User: Which surface of the foldase PrsA from Carnobacterium does this minibinder cover?

Target: MKKKLIISGAVFLGLLTAGCTNSSATVASTTAGKVTQEELYQEMKANYGESTLQTMLIEQVLAKKYGDSATTKKVNAKFNEVAEMYGGTEAFESILVQYGYANGAAYKATIKQNLLIEAAVKDKTNLTDADYKELWENSLYFQTILVADEDTAKEVITKLDAGEKFKDLAAEYSTDTTTSENGGDAGFYNISTGTTYDTTVTDAAAKLNDGDFTKTAISTDAGFYVVNMVVNPTSTSKTWQDYQSELTEMAVTANLADSTFTTEILTTLLKAANVQIKDSDLENALSAYLTPTTTSSSAVTSDSSTDETTTTSTKDSE

Starting binder: MFIDAFRFLAESVPRGRRRAILKELRPIFEKFMKDAEKSGDFSDEELIEMKREFLNLTIQFFR

The two are predicted to dock like this:
């Protein structure tokens, strides 16, 4: 019983990617019968129709406004960057099926959607001077070295006192591989919302002036920290304008991770596009973003229905 | 689950060398997936979706 379903699934996927030119056309035949394009379409629609339509509609509304941020050239460049991590384009394409992507084109479609969403979030991240000042005042720009034991942290501090460079010591000593090869650079870190560092680390950092480092190891559950302050907004001669691009990027990164923010963007674009789902079998395709259209125009004018828009939080990321 | 932990890690990574971070995370994920397949606790559909999500999240490392 299960073997028959698996075989049908494999044929279904291959034929769909070849394109559809005639819905009554035979896609496969046996001595027991044939399968038409229409029969294959109805089977796929029953299983994947709503999710597929959602993806198509979201891409359509995003690409209309942000398509210049996700050109074929930009998609291919990103594809090549990812592929280099897997040994180049040929090697990467050979493993895509193992990762649930039919081929390179399917993964490029995912890249395109990520670039479109990033462009939309950037466009909708409109910071005022007050917003920049708030981010600035709630942030520290510091570097870290994490080590397993206190004696190692004391050795690092001794070498810093002797004039050795924090970035060189981070590369040599730090067990935090997210930052060790980049000078221990934490970047601008929002201490009000950030979850990466224990408050013992950020409290110690907040006491430092620019160019100062911690003179004692900071004990945490992850080990022992040594911190170097790069920019402390409470005491620095720098201004938030000197770091406006970094603060903007911090806000964009936060908004990209915020499903309420991203859902509101997509909901707004879908409403503005006046999406009309004509096939009742697919009426819930956009339920994560819109209340299914419960109205015909005549139902709005009667006592029997309500035309209401509901913002729905998304649980999917692409 | 590991996908939720991986998502948290991908969202928490500070600006830095994207290649070095992904290079470290990739073998950890691959080991997790091998263990998950051996356990029999996950359907084929669940295993594939975890893998798809890993490659989707990988795009964020190249922002």
């Amino acid at each position: 019983m299960k073997k028959k379903l698996i075989i049908s699934g494999a044929v279904f996927l291959g034929l769909l990617t070849a394109g559809c030119t005639n819905s009554s056309a035979t896609v496969a035949s046996t001595t027991a019968g044939k399968v038409t394009q229409e029969e294959l379409y109805q089977e796929m629609k029953a299983n994947y129709g709503e999710s597929t339509l959602q993806t198509m509609l979201i891409e359509q509304v995003l690409a209309k406004k942000y398509g210049d941020s996700a050109t074929t050239k930009k998609v291919n460049a990103k594809f090549n960057e990812v592929a280099e991590m897997y040994g180049g384009t040929e090697a990467f394409e050979s493993i895509l099926v193992q990762y649930g992507y039919a081929n390179g084109a399917a993964y490029k479609a995912t890249i395109k959607q990520n670039l479109l969403i990033e462009a939309a979030v950037k466009d909708k991240t409109n910071l005022t001077d007050a917003d920049y000042k708030e981010l600035w005042e709630n942030s520290l720009y510091f570097q870290t070295i994490l080590v397993a034991d206190e004696d190692t942290a004391k050795e690092v501090i001794t070498k810093l006192d002797a004039g050795e460079k924090f970035k060189d010591l981070a590369a040599e000593y730090s067990t935090d591989t997210t930052t060790s090869e980049n000078g221990g650079d934490a970047g601008f870190y929002n201490i009000s919302t950030g979850t990466t560092y224990d408050t013992t680390v950020t409290d110690a950092a907040a006491k430092l002036n620019d160019g100062d480092f911690t003179k004692t190891a900071i004990s945490t559950d992850a080990g022992f920290y040594v911190v170097n302050m790069v920019v402390n907004p409470t005491s620095t001669s720098k201004t938030w304008q000197d770091y406006q691009s970094e603060l903007t990027e911090m806000a964009v990164t936060a908004n990209l991770a915020d499903s309420t923010f991203t859902t509101e963007i997509l909901t707004t674009l879908l409403k503005a596009a006046n999406v009309q789902i004509k096939d009742s079998d697919l009426e819930n395709a956009l339920s994560a973003y819109l209340t299914p259209t419960t109205t015909s125009s005549s139902a709005v004018t009667s006592d029997s229905s309500t035309d209401e828009t509901t913002t729905t939080s998304t649980k999917d990321s692409e | 689950m590991f996908i939720d932990a991986f998502r948290f890690l991908a969202e928490s990574v500070p600006r830095g060398r994207r290649r070095a971070i992904l290079k470290e995370l990739r073998p950890i994920f691959e080991k997790f997936m091998k263990d998950a397949e051996k356990s029999g606790d996950f359907s084929d559909e669940e295993l594939i979706e975890m893998k798809r999500e890993f490659l989707n999240l990988t795009i964020q490392f190249f922002r």

Reply: Its third helix lies on a hydrophobic patch around target Tyr86, Tyr99, Tyr101 and Tyr107, while its second reaches target Met85 and the polar loop around Thr178. All structures and shifts in binding here are computed, with no measurement to confirm them. Each trial alters the best design so far, the incumbent.

User: What comes of isoleucine in place of Arg52, arginine in place of Phe62 and tyrosine in place of Arg63?

Reply: The originals hydrogen-bond to target Gly100, pack against target Val82 and Met85, and pair with target Glu249, respectively. Predicted affinity decreases sharply. No reliable pose emerges, perhaps because several anchors vanish together.

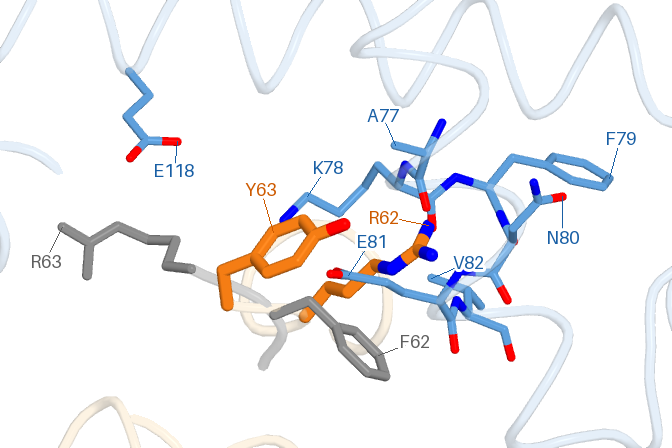
Tyrosine in place of Arg63 and arginine in place of Phe62, overlaid on the earlier pose near target Lys78, Val82 and Glu118 (old side chains gray, new orange, target blue). Each close-up shows one of several predicted models, with close polar atoms joined by dashes; the discussion ignores those that don't recur across predictions.

User: And glutamine in place of Arg18, with methionine in place of Ile21?

Reply: Arg18 has no steady partner, and Ile21 touches target Thr178. The pair is a predicted loss. The binder's placement is too uncertain to show why.

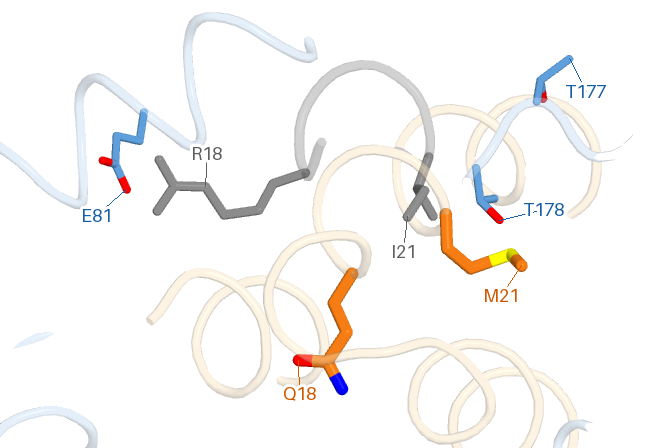
Methionine in place of Ile21 and glutamine in place of Arg18, with target Glu81 and Thr178.

User: What about leucine in place of Ile21?

Reply: This changes only the residue against target Thr178. Predicted affinity increases, making this the incumbent. Leucine keeps that contact, while binder Arg17 moves from target Glu181 to Thr179 and Asp185, so leucine's shape may seat the helix better.

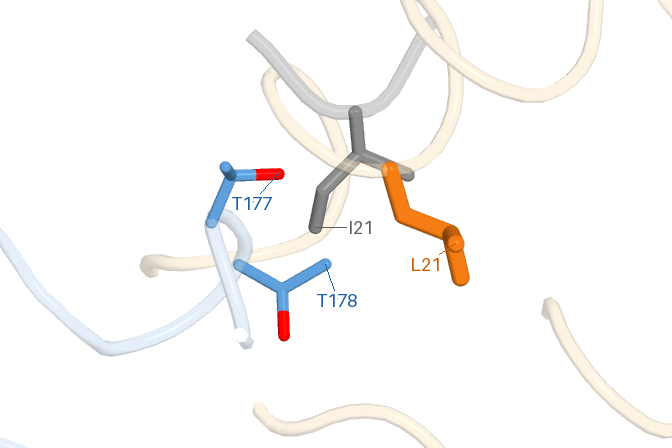
Leucine in place of Ile21, beside target Thr177 and Thr178.

User: How about alanine in place of Glu11, histidine in place of Gly16 and lysine in place of Arg26?

Reply: Glu11 touches target Ala257, Gly16 has no lasting contact, and Arg26 meets target Met85 and Tyr86. The combination is predicted to stabilize the complex and carries forward. Lys26 preserves those contacts, His16 hydrogen-bonds to target Asp185's backbone, and binder Arg17 switches to target Asp176, Thr178 and Tyr197. A better grip on the loop may help, though no change is isolated.

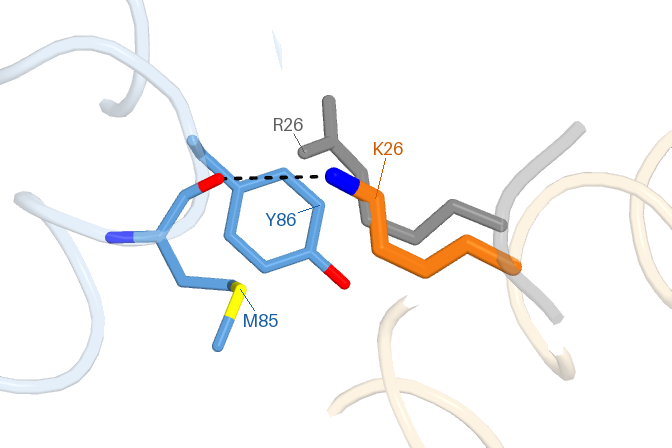
Lysine in place of Arg26, beside target Met85 and Tyr86.

User: And tyrosine in place of Phe42, with glutamine in place of Lys51?

Reply: Phe42 has no steady target contact, while Lys51 rests on target Tyr99. Predicted affinity is much lower. Glutamine still touches that ring, but binder Arg52 loses its backbone hydrogen bonds to target Tyr99 and Tyr101, a plausible cause.

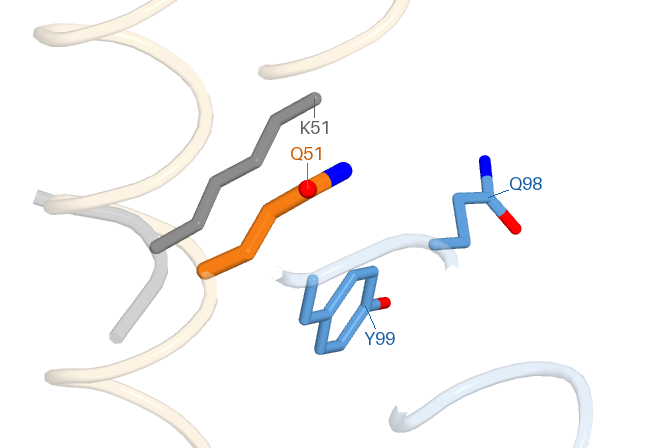
Glutamine in place of Lys51, near target Gln98 and Tyr99.

User: What follows from asparagine in place of His16 and lysine in place of Leu21?

Reply: The originals contact target Asp185 and Thr178, respectively. This trial is predicted to be damaging. Lysine still reaches Thr178, but asparagine loses the Asp185 bond, and binder Glu24 releases target Thr177, suggesting a looser hold on the loop.

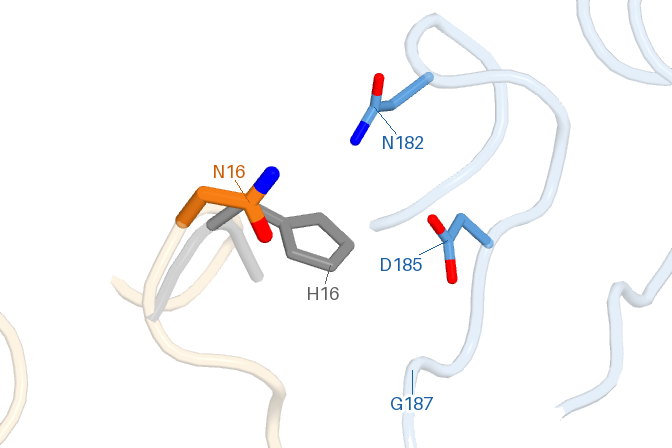
Asparagine in place of His16, near target Asn182 and Asp185.

User: And phenylalanine in place of Leu21, with tyrosine in place of Phe54?

Reply: Leu21 sits against target Thr178, and Phe54 grazes target Tyr86 and Tyr99. The predicted loss is large. Extra bulk at either position could interfere, but there is no dependable pose to check.

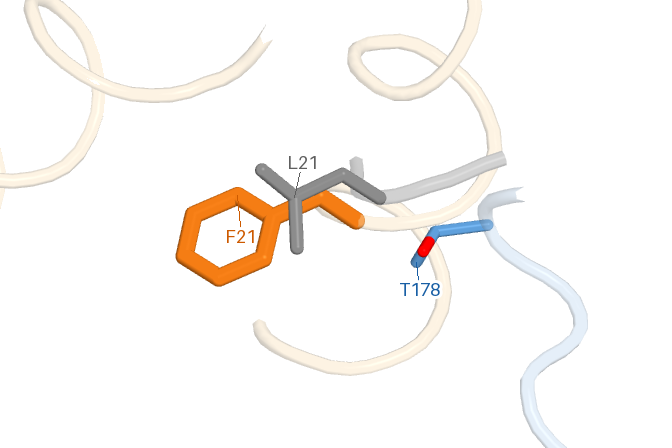
Phenylalanine in place of Leu21, beside target Thr178.

User: What about glutamine in place of Arg17 and tyrosine in place of Phe32?

Reply: Arg17 pairs with target Asp176 and hydrogen-bonds to Thr178 and Tyr197, while Phe32 lacks a regular partner. Predicted affinity is higher, and both changes join the incumbent. Gln17 lies against target Thr178 and Thr179 and bonds to Asp185's backbone, and binder Ser12 gains a backbone bond to target Thr196. A shorter amide may suit this loop, although Tyr32 could contribute indirectly.

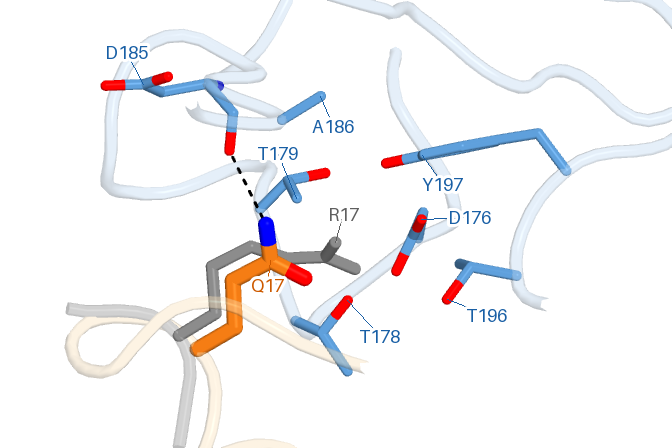
Glutamine in place of Arg17, among target Asp176, Thr178, Thr179 and Asp185.

User: How do leucine in place of Ala10 and isoleucine in place of Gln60 fare?

Reply: Ala10 makes no steady contact, and Gln60 hydrogen-bonds to target Asn114. The changes are predicted to destabilize the complex greatly. Isoleucine only brushes Asn114, and its side chain cannot hydrogen-bond, which may be partly responsible.

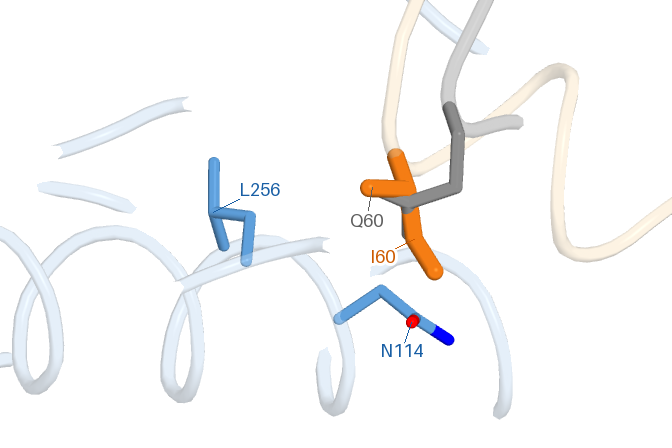
Isoleucine in place of Gln60, near target Asn114 and Leu256.

User: And serine in place of Met1, with glutamate in place of Leu9?

Reply: Neither original consistently touches the target. Predicted affinity decreases steeply. Glu9 skims target Thr195, while binder Ser12, Arg19 and Phe29 lose contacts. Swapping a hydrophobic residue for a charge might disturb the binder's own packing.

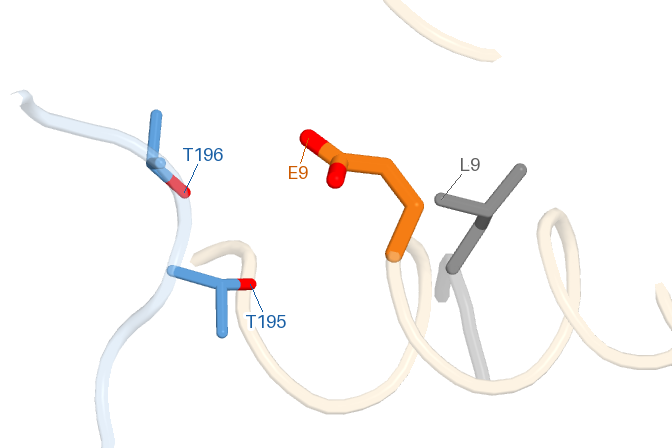
Glutamate in place of Leu9, near target Thr195 and Thr196.

User: What if serine in place of Met1 comes with lysine in place of Arg7?

Reply: Met1 has no stable partner, and Arg7 just reaches target Glu318. This is predicted to be tolerated, with no clear difference, so the incumbent stays. Lys7 rests on target Ala257. Because Ser1 appears in both trials, Glu9 probably explains the previous loss.

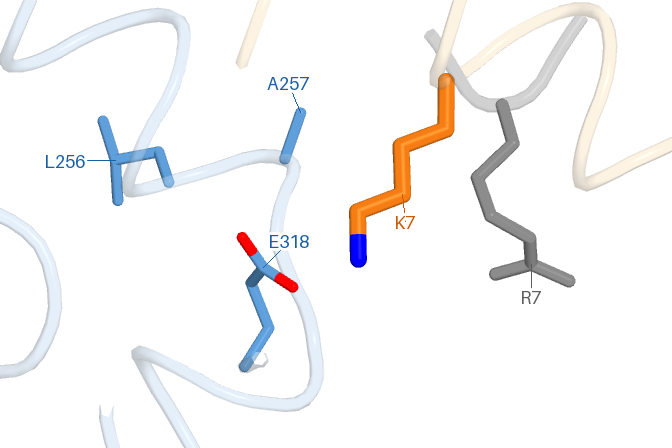
Lysine in place of Arg7, with target Ala257 and Glu318.

User: How about valine in place of Glu30, tyrosine in place of Leu55 and glutamine in place of Ile59?

Reply: Glu30 grazes target Tyr99, Leu55 nestles among the target's tyrosines, and Ile59 meets target Tyr107 and Ile111. The trio is predicted to be severely damaging. No trustworthy pose results; plausibly, added bulk and polarity spoil the hydrophobic fit.

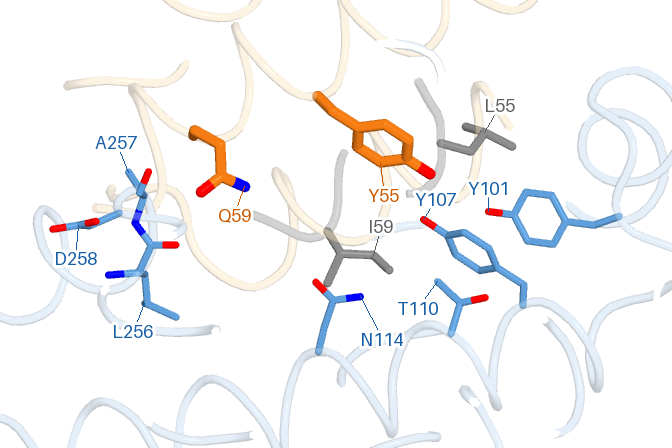
Tyrosine in place of Leu55 and glutamine in place of Ile59, overlaid on the earlier pose near target Tyr101, Tyr107 and Asn114.

User: What does glutamine in place of Lys51 do alone?

Reply: Lysine lies against target Tyr99. Without it, predicted affinity is far lower, and the pose becomes uncertain. This change could therefore account for the earlier loss alongside Tyr42. Lysine's long, positively charged side chain may suit the aromatic ring.

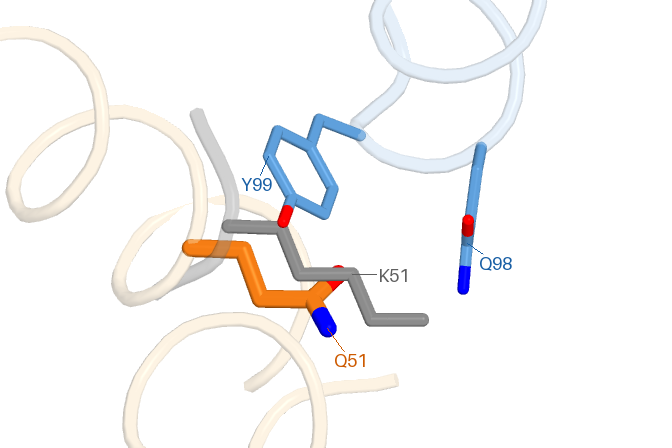
Glutamine in place of Lys51, beside target Gln98 and Tyr99.

User: And phenylalanine in place of Lys26?

Reply: Lysine bonds to target Met85's backbone and touches Tyr86. Predicted affinity decreases. Phenylalanine contacts target Tyr86 and Tyr99, but that packing apparently fails to repay the lost hydrogen bond.

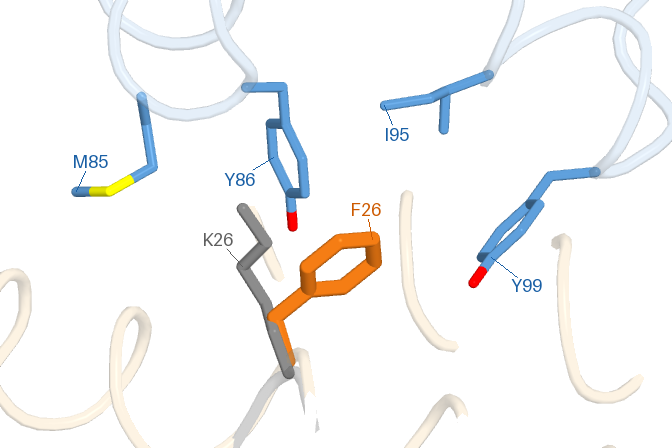
Phenylalanine in place of Lys26, among target Met85, Tyr86 and Tyr99.

User: What about histidine in place of Leu25 and aspartate in place of Asn56?

Reply: Leu25 has no persistent target contact, while Asn56 touches target Thr110 and bonds to Asn114. A large predicted loss follows. Aspartate bonds to target Tyr101 instead. Either that shift or disturbed binder packing around His25 could be responsible.

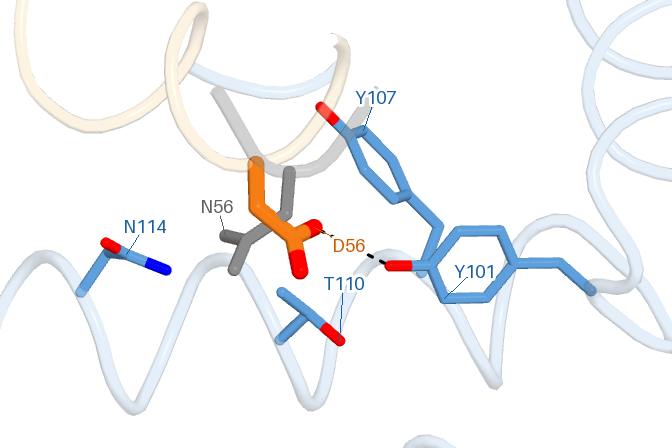
Aspartate in place of Asn56, near target Tyr101, Thr110 and Asn114.

User: Which design comes out best?

Reply: The incumbent carrying Ala11, His16, Gln17, Leu21, Lys26 and Tyr32. Its interface is confidently modelled, and its predicted affinity is far higher than the starting binder's.

Sequence: MFIDAFRFLAASVPRHQRRALLKELKPIFEKYMKDAEKSGDFSDEELIEMKREFLNLTIQFFR

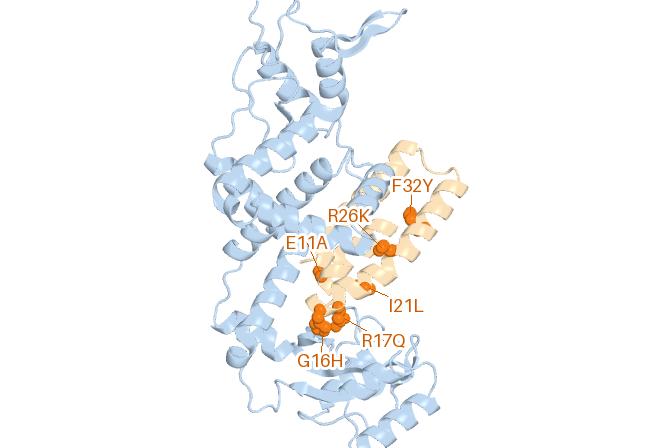
The whole final complex, with the target pale blue, the binder pale orange and changed side chains as orange spheres.

User: What does this target want from a binder?

Reply: At the tyrosine patch, the predictions favor a binder with aliphatic Leu55 and Ile59, flanked by positive Lys51 and a hydrogen-bond donor at position 26. They also favor keeping binder Arg52, Phe62 and Arg63, and amides at 56 and 60 facing target Asn114. Along the polar loop, they favor binder Leu21 for packing, with His16 and Gln17 bonding to the target's backbone.

They argue against glutamine at binder position 51 and phenylalanine at 26. Less certainly, because those changes came in groups, they disfavor acids at 9 or 56, longer or bulkier residues at 21, and added bulk or polarity at 55 and 59.